The surface this binder covers is a small patch on a HicB family protein from Cyanophyceae. It consists of beta strands carrying both acidic and hydrophobic side chains, and a connecting loop with two prolines and a glycine.

The target sequence: MKLSIELDTEEDGRFIAAVPEIPGVLVYGFTQQEAIAKAQALALRVLAEQVEHGEATQQLLTLFRLPPELATESIASTST

The starting binder, an antibody Fv: VH: QVQLQQSGAELVKPGASVKLSCKASGYTFTDYYMNWVRQRPEQGLEWIGWIRTDNGNTQYNEKFKGKATLTTDTSSSTAYMQLSRLTSEDSAVYFCARGKIKRPFDYWGQGTLVTVSA VL: DIVMTQSPATLSVTPGDRVSLSCRASQSINYFLHWYQQKSHESPRLLIKYATTLISGIPSRFSGSGSGSDFTLSINSVEPEDVGVYYCQNSFSTVATFGAGTKLELK

Modelled complex:
Amino acid sequence: MKLSIELDTEEDGRFIAAVPEIPGVLVYGFTQQEAIAKAQALALRVLAEQVEHGEATQQLLTLFRLPPELATESIASTST
Amino acid sequence: QVQLQQSGAELVKPGASVKLSCKASGYTFTDYYMNWVRQRPEQGLEWIGWIRTDNGNTQYNEKFKGKATLTTDTSSSTAYMQLSRLTSEDSAVYFCARGKIKRPFDYWGQGTLVTVSA
Amino acid sequence: DIVMTQSPATLSVTPGDRVSLSCRASQSINYFLHWYQQKSHESPRLLIKYATTLISGIPSRFSGSGSGSDFTLSINSVEPEDVGVYYCQNSFSTVATFGAGTKLELK
Repeated sequence: MKLSIELDTEEDGRFIAAVPEIPGVLVYGFTQQEAIAKAQALALRVLAEQVEHGEATQQLLTLFRLPPELATESIASTST
Repeated sequence: QVQLQQSGAELVKPGASVKLSCKASGYTFTDYYMNWVRQRPEQGLEWIGWIRTDNGNTQYNEKFKGKATLTTDTSSSTAYMQLSRLTSEDSAVYFCARGKIKRPFDYWGQGTLVTVSA
Repeated sequence: DIVMTQSPATLSVTPGDRVSLSCRASQSINYFLHWYQQKSHESPRLLIKYATTLISGIPSRFSGSGSGSDFTLSINSVEPEDVGVYYCQNSFSTVATFGAGTKLELK
């Protein structure tokens, strides 16, 4: 799973960082590194919420290996 | 000065295809996506899709998959939209608009009128 | 897909009126809501980005408010040149959607 950072600047000199692949992830920072870190953190929080609500993509879920005893059952995408 | 110049009006028969163009100037073409928007007579705006001008990747509104095909030519800073198998329902004004994911469409072309008539 | 619902469909006003145009999203889109003005025979023009940020060069009589799923475009003293159709547009994901528009016309 690869996520991208897009950078830009506002007219007032603030930095914008966005993660295009994740809905709702566009943030401002006073420095480039602040904006990047905020965007990364927000993206991870959005992904965590998706997992908790059974809305995660298969690509996200396969970051984890399930115990062998679950490999033969219908796999729930989250344990909510 | 950012400018999006669209190709001229098209009069076509049902079943034909048409290729519309949108030439960009006044900015670095590959820094932005190009969006396409349909507006049928006396109707609202419908987003058709976008194309990343730096790599050619696209996203379409499901309604327009199979109808619209987006391409670019970076050497001429031009975006294209091909509309296929035209019907009278495709008669509309088609706009190009500059943007990025999560960002508004800040500059628009003047629109291209497509008229499909038997 | 996120549905954007605008109301009213048509708003008839007198110059000097204070007016409000409503836009509602079918789910929370935080602040990823933009407003456009389209005058007769023209391309749409961006007025407000991210719900509340007025675009440079747009008159200060325009303002935006709201967040989440409920948004308002306000004009505090309508002028005759404000006649046209106003569209809201979400940019929350990789897919954009527009509302059906509110037509602002003079009485």

Every structure here was modelled, so each effect on binding is a prediction, not a measurement. Residues are numbered sequentially along each chain, not by an antibody scheme. Each candidate was built on the working design, the best one so far. Initially that was the starting Fv, which had no dependable placement on the target and thus no contacts that could be assigned.

The first candidate changed heavy Lys102 to Arg in CDR-H3 and light Tyr50 to Val in CDR-L2, keeping a positive charge while giving up an aromatic ring. This binder was expected to hold the target less avidly than the working design. Its placement stayed uncertain, and both mutations were dropped.

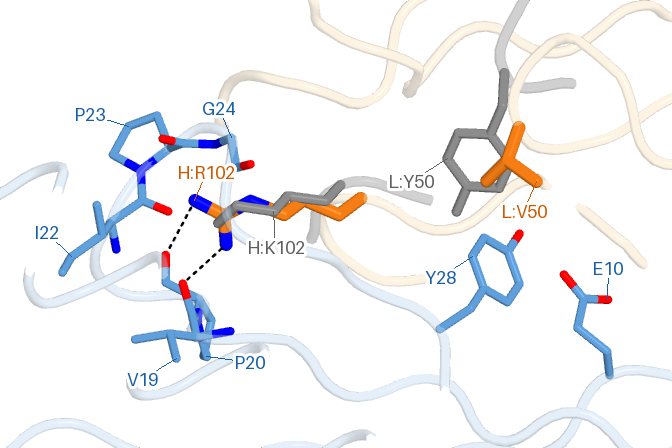
Heavy Lys102 to Arg and light Tyr50 to Val, with old side chains gray, new ones orange, and target residues including Glu10, Pro20 and Tyr28 blue. In every panel, a dashed line is a polar contact in that particular model; the text counts only contacts that most of the models share.

Next came three swaps from polar to hydrophobic: heavy Thr53 to Val in CDR-H2, heavy Lys102 to Leu, and light Asn30 to Leu in CDR-L1. Against the working design, this variant lost on predicted affinity. The greasier loops found no definite site.

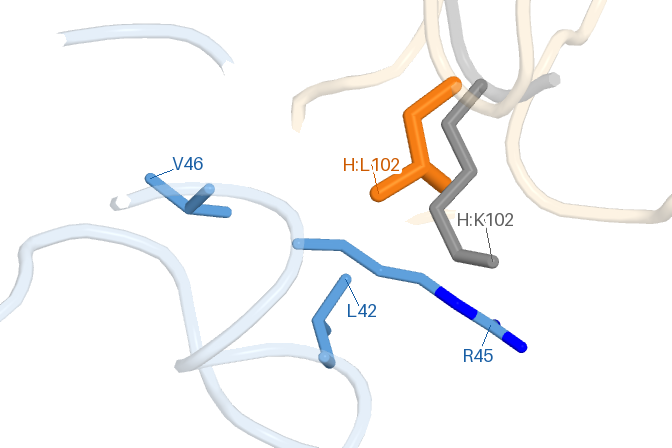
Heavy Lys102 to Leu near target Leu42, Arg45 and Val46, with the old binder laid onto the new pose.

Heavy Lys102 to Leu was tried again, now with light Phe92 to Leu and light Ser93 to Leu in CDR-L3. The candidate was modelled as a compromised binder. Leucine generally pays off when buried, and there was no trustworthy complex to suggest that it was.

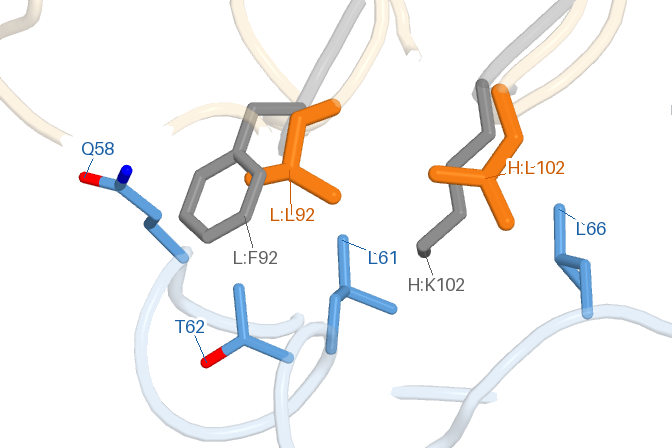
Heavy Lys102 to Leu and light Phe92 to Leu near target Gln58, Leu61, Thr62 and Leu66, with the old binder laid onto the new pose.

Heavy Tyr33 to Trp enlarged a ring in CDR-H1, while light Phe92 to Ile removed one from CDR-L3. Predicted engagement with the target faded. With neither version clearly docked, contacts could not explain why.

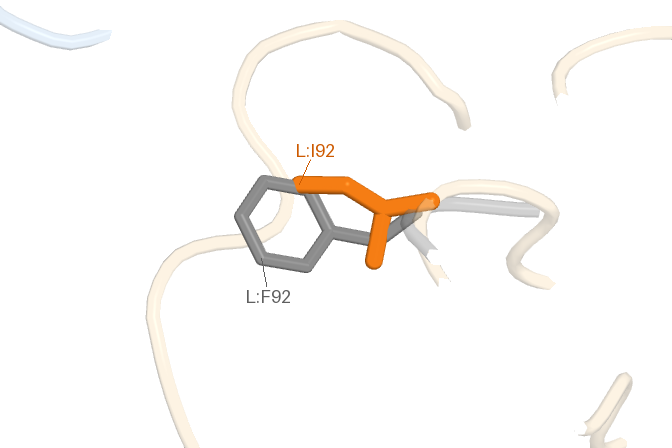
Light Phe92 to Ile, with the old binder laid onto the new pose and no target residue close enough to draw.

Another candidate altered charged and polar groups: light Lys49 to Arg in the framework, light Ser56 to Arg in CDR-L2, and light Phe92 to Asp. It was expected to bind less avidly than the working design. Its orientation was too uncertain to assign partners to the new charges.

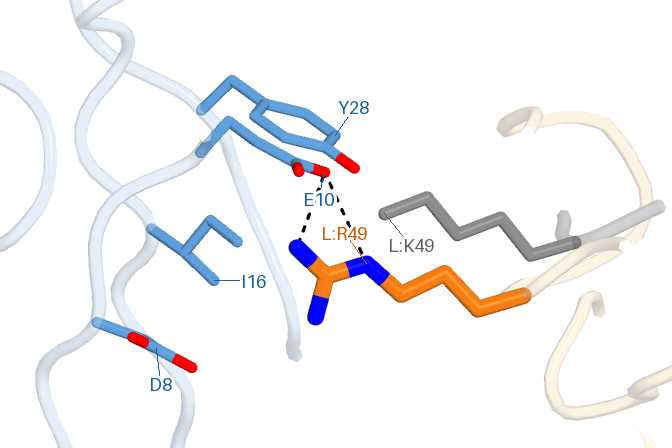
Light Lys49 to Arg with target Asp8, Glu10, Ile16 and Tyr28.

Heavy Lys102 to Ile and light Lys49 to His then reduced the positive charge on both chains. In computed affinity, the pair lost to the working design. Removing these lysines did not settle the Fv onto the target.

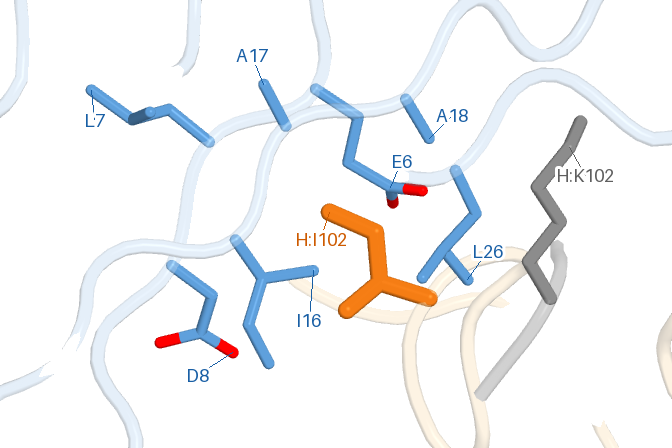
Heavy Lys102 to Ile near target Glu6, Asp8, Ile16 and Leu26, with the old binder laid onto the new pose.

The next candidate combined light Tyr50 to Trp, light Ser56 to Thr and light Phe92 to Val, adding bulk to CDR-L2 and trimming CDR-L3. It behaved as a poorer binder in the prediction, again without a reliable interface to interpret.

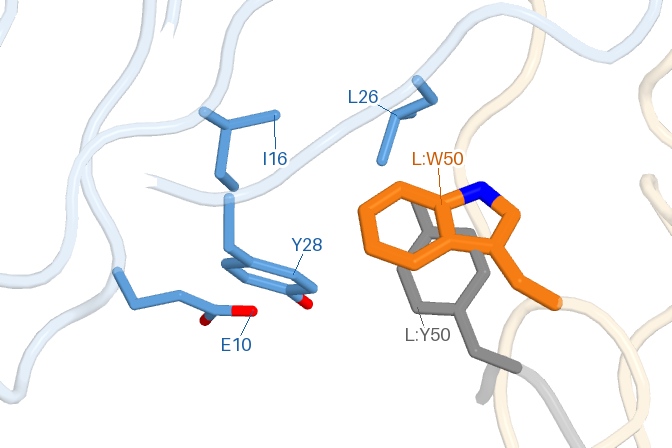
Light Tyr50 to Trp with target Glu10, Ile16, Leu26 and Tyr28.

Heavy Lys102 to Tyr put a ring into CDR-H3, and light Phe92 to Gln exchanged one for an amide. Modelled engagement weakened, and the binding mode remained unresolved. The starting Fv was still the working design.

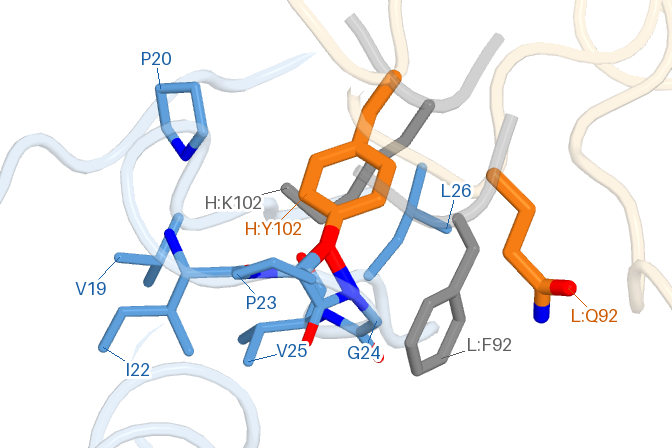
Heavy Lys102 to Tyr and light Phe92 to Gln with target Pro20, Pro23, Gly24 and Leu26.

Heavy Asn57 to Asp added a negative charge to CDR-H2, and light Thr94 to Gln lengthened a polar side chain in CDR-L3. With these mutations, the binder was expected to bind more avidly than the working design, and it took over that role.

The Fv now had a well-defined position. Light Gln94 rested against target Pro20, while heavy Asp57 made no consistent contact. Glutamine's longer reach may have helped it meet the target loop, although neither mutation was tested alone.

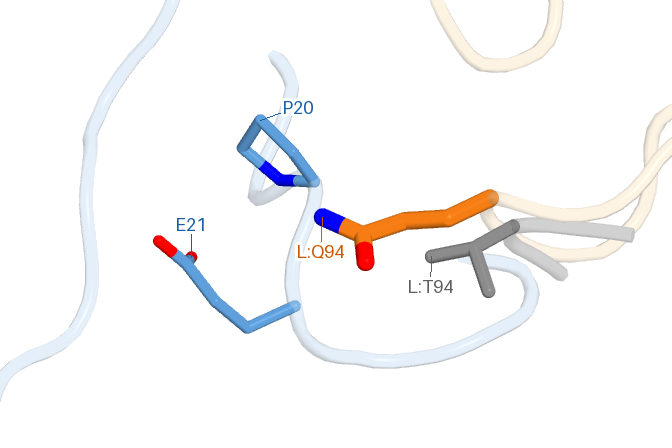
Light Thr94 to Gln with target Pro20 and Glu21.

In CDR-H3, heavy Ile101 to His was paired with heavy Lys102 to Gln. The isoleucine had leaned on target Pro20. The lysine had hydrogen-bonded to the backbone of target Val19, Pro20 and Ile22, and lain along Pro23 through Leu26. Against the working design, the variant lost heavily on predicted affinity and was discarded.

The defined pose disappeared. A shorter, neutral glutamine probably could not replace lysine's charged tip among the backbone carbonyls, and histidine may have been too polar a partner for the proline ring.

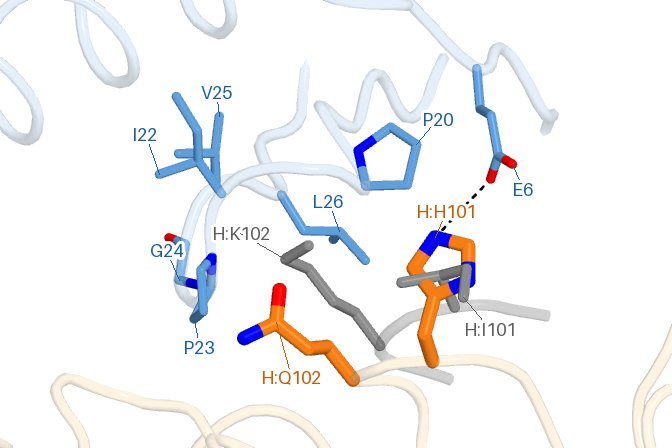
Heavy Ile101 to His and heavy Lys102 to Gln with target Glu6, Pro20 and Ile22 through Leu26.

Three aromatics changed together: light Phe32 to Ser in CDR-L1, light Tyr50 to Trp, and light Phe92 to Tyr. Light Phe32 had covered target Gly24 and Leu26, and light Tyr50 had grazed target Leu26 and Tyr28. Light Phe92 had sat against target Pro23 and Gly24, sharing a backbone hydrogen bond with the glycine. The candidate was modelled as a severely compromised binder and was not kept.

It no longer docked convincingly. Glycine leaves backbone exposed for a flat ring to cover, so losing the ring at light 32 was a plausible cause, though the other mutations may have contributed.

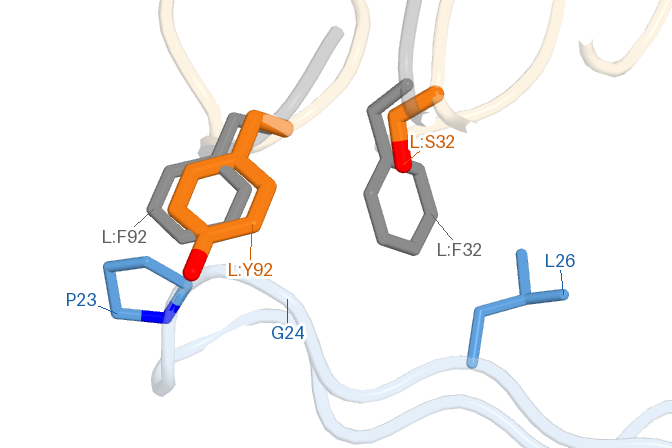
Light Phe32 to Ser and light Phe92 to Tyr with target Pro23, Gly24 and Leu26.

Heavy Lys102 to Phe and heavy Arg103 to Tyr replaced two CDR-H3 charges with rings. The lysine had bonded to the target loop's backbone, while the arginine had formed salt bridges with target Glu6 and Asp8 and touched Leu26. Predicted engagement intensified, and both mutations entered the working design.

Heavy Phe102 nestled against target Ala18, Val19, Pro20 and Pro23 through Leu26. Heavy Tyr103 hydrogen-bonded to target Asp8 and pressed against both it and Leu26. Elsewhere, light Gln94 lost its contact with target Pro20. Burying this largely nonpolar surface, while keeping a polar link to the aspartate, apparently outweighed the bonds given up.

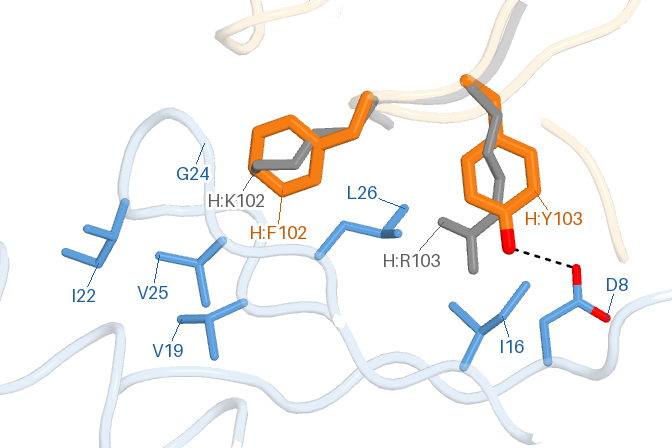
Heavy Lys102 to Phe and heavy Arg103 to Tyr with target residues including Asp8, Val19, Gly24 and Leu26.

The following candidate carried heavy Asp31 to Asn in CDR-H1, heavy Thr53 to Val, and light Ser93 to Thr. Of the old residues, only the serine had a regular partner, target Pro23. This binder was expected to bind more avidly than the working design, so all three mutations were carried forward.

Light Thr93 stayed on target Pro23, light Gln94 regained target Pro20, and the two heavy positions still made no lasting contact. Threonine's extra methyl may have improved the fit or steadied CDR-L3, but indirect help from the heavy mutations could not be excluded.

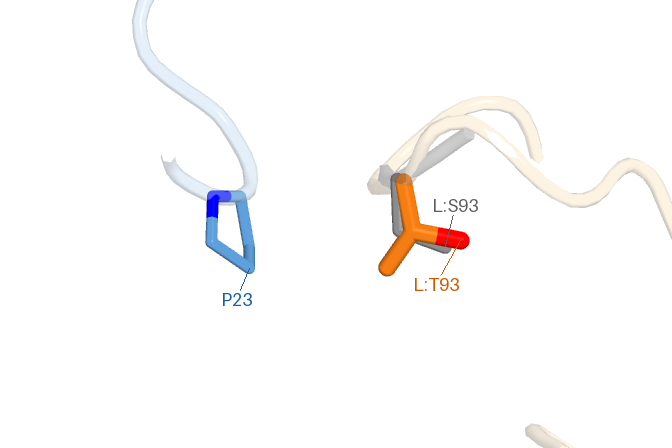
Light Ser93 to Thr with target Pro23.

Heavy Phe102 to Trp enlarged the ring lying in the target loop, and light Thr93 to Asp put a charge where threonine had met target Pro23. The variant behaved as a much weaker binder in the prediction and was set aside.

No clear placement survived. Tryptophan may have been too large for the space, or aspartate too costly to strip of water beside a nonpolar proline.

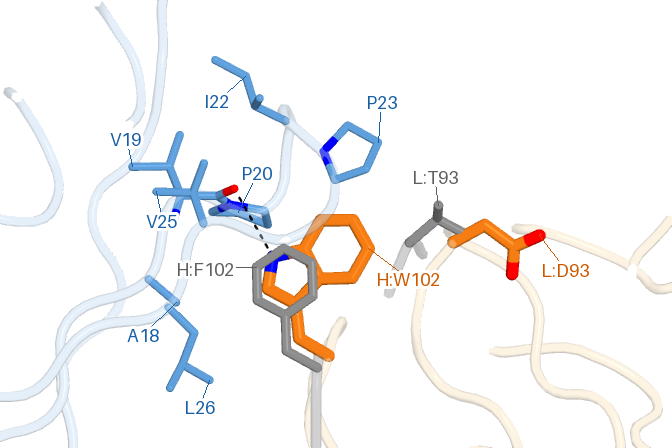
Heavy Phe102 to Trp and light Thr93 to Asp with target residues including Ala18, Pro20, Pro23 and Leu26.

Heavy Ile101 to Phe and light Phe32 to Leu kept both positions hydrophobic while changing their shapes. The isoleucine had touched target Pro20, and the phenylalanine target Gly24 and Leu26. Computed engagement faded sharply, leaving the working design unchanged.

The complex became ill-defined, suggesting that hydrophobicity alone was not enough. A ring might have crowded the proline, or branched leucine might have covered the glycine poorly, consistent with the earlier serine at light 32.

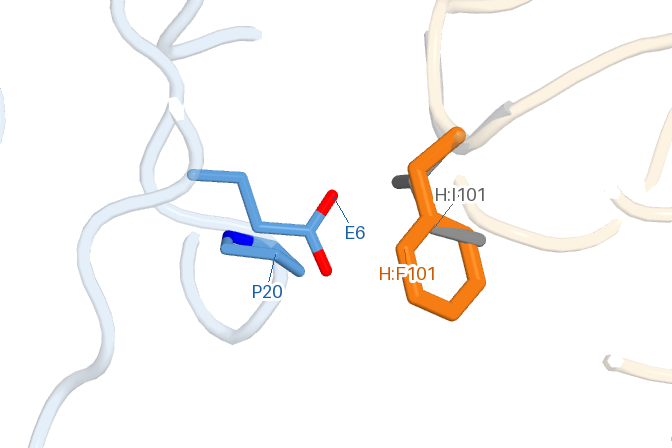
Heavy Ile101 to Phe with target Glu6 and Pro20.

Next were heavy Lys100 to Tyr in CDR-H3, heavy Phe102 to Thr, and light Phe92 to Arg. The lysine had formed a salt bridge with target Asp8, and both phenylalanines had lain against the target loop, including Pro23 and Gly24. This binder was expected to bind far less avidly than the working design and was dropped.

It could not be placed with any certainty. Removing a charge pair and two packing rings at once probably took away too much support, though their shares of the loss could not be separated.

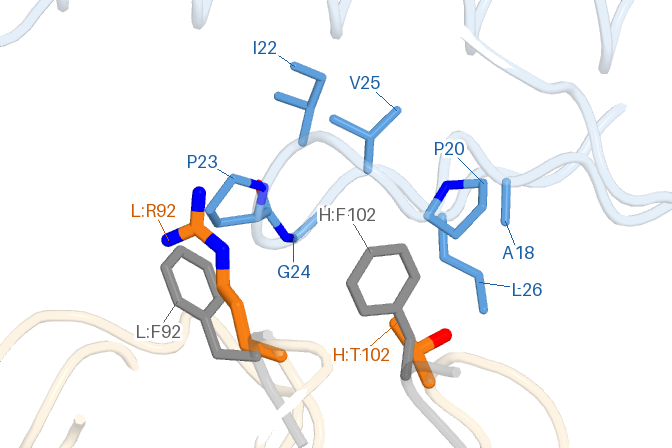
Heavy Phe102 to Thr and light Phe92 to Arg near target Pro20, Pro23, Gly24 and Leu26, with the variant laid onto the earlier design's pose.

Heavy Asp54 to Ser and heavy Asn55 to Asp shifted a negative charge along CDR-H2, accompanied by light Tyr50 to Trp. Neither heavy residue had a steady partner, and the tyrosine had only brushed target Leu26 and Tyr28. Against the working design, this variant won on predicted affinity, and all three mutations were kept.

Light Trp50 skimmed a wider area, taking in target Glu10 and Ile16 as well, while the heavy positions still had no regular contact. The larger ring may have helped, but such faint contacts explain little. The same tryptophan had appeared in two losing candidates, so any benefit presumably depended on the residues around it.

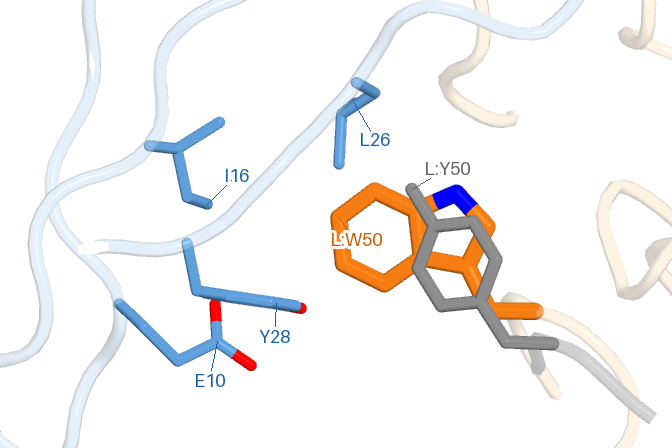
Light Tyr50 to Trp with target Glu10, Ile16, Leu26 and Tyr28.

That candidate was the best overall, with a confidently modelled interface and far better predicted binding than the start. Its heavy chain carried Asp31 to Asn, Thr53 to Val, Asp54 to Ser, Asn55 to Asp, Asn57 to Asp, Lys102 to Phe and Arg103 to Tyr. Its light chain carried Tyr50 to Trp, Ser93 to Thr and Thr94 to Gln.

The final sequence: VH: QVQLQQSGAELVKPGASVKLSCKASGYTFTNYYMNWVRQRPEQGLEWIGWIRVSDGDTQYNEKFKGKATLTTDTSSSTAYMQLSRLTSEDSAVYFCARGKIFYPFDYWGQGTLVTVSA VL: DIVMTQSPATLSVTPGDRVSLSCRASQSINYFLHWYQQKSHESPRLLIKWATTLISGIPSRFSGSGSGSDFTLSINSVEPEDVGVYYCQNSFTQVATFGAGTKLELK

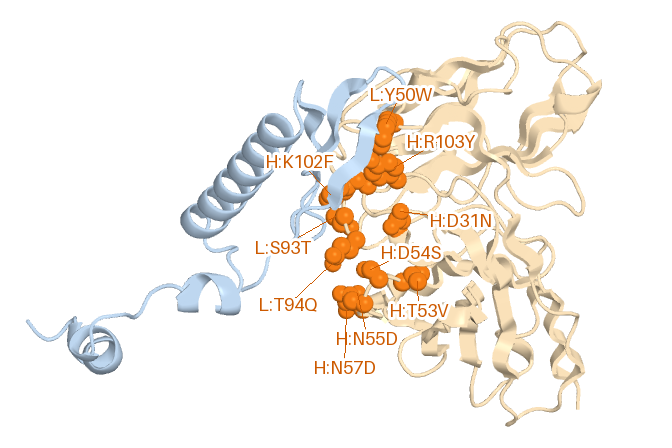
The whole final complex, with the target pale blue, the binder pale orange, and side chains that differ from the start as orange spheres.

For this target, the predictions favored closely fitted, mostly nonpolar packing from Ala18 to Leu26. Heavy Phe102 lay at the centre, with aliphatic heavy Ile101 on target Pro20 and the rings of light Phe32 and Phe92 around target Gly24. Neutral polar residues completed the loop contacts: light Thr93 on target Pro23, and light Gln94 on target Pro20, where it also hydrogen-bonded to the backbone in the final model.

On the acidic strand, the predictions favored hydrogen-bond donors and a positive charge. Heavy Tyr33 bonded to target Glu6, while heavy Tyr103 and Lys100 shared target Asp8. There was room at the rim for a large aromatic at light 50.

The predictions disfavored candidates that removed the ring at light 32, put histidine or phenylalanine at heavy 101, replaced heavy Phe102 with tryptophan or threonine, or placed a charge at light 92 or 93. Each of those mutations came with others, so each remains a suspect only. Adding hydrophobic residues to an Fv with no settled position did not help either; the modelled gains were best explained by matching each side chain's shape and polarity to the patch it faced.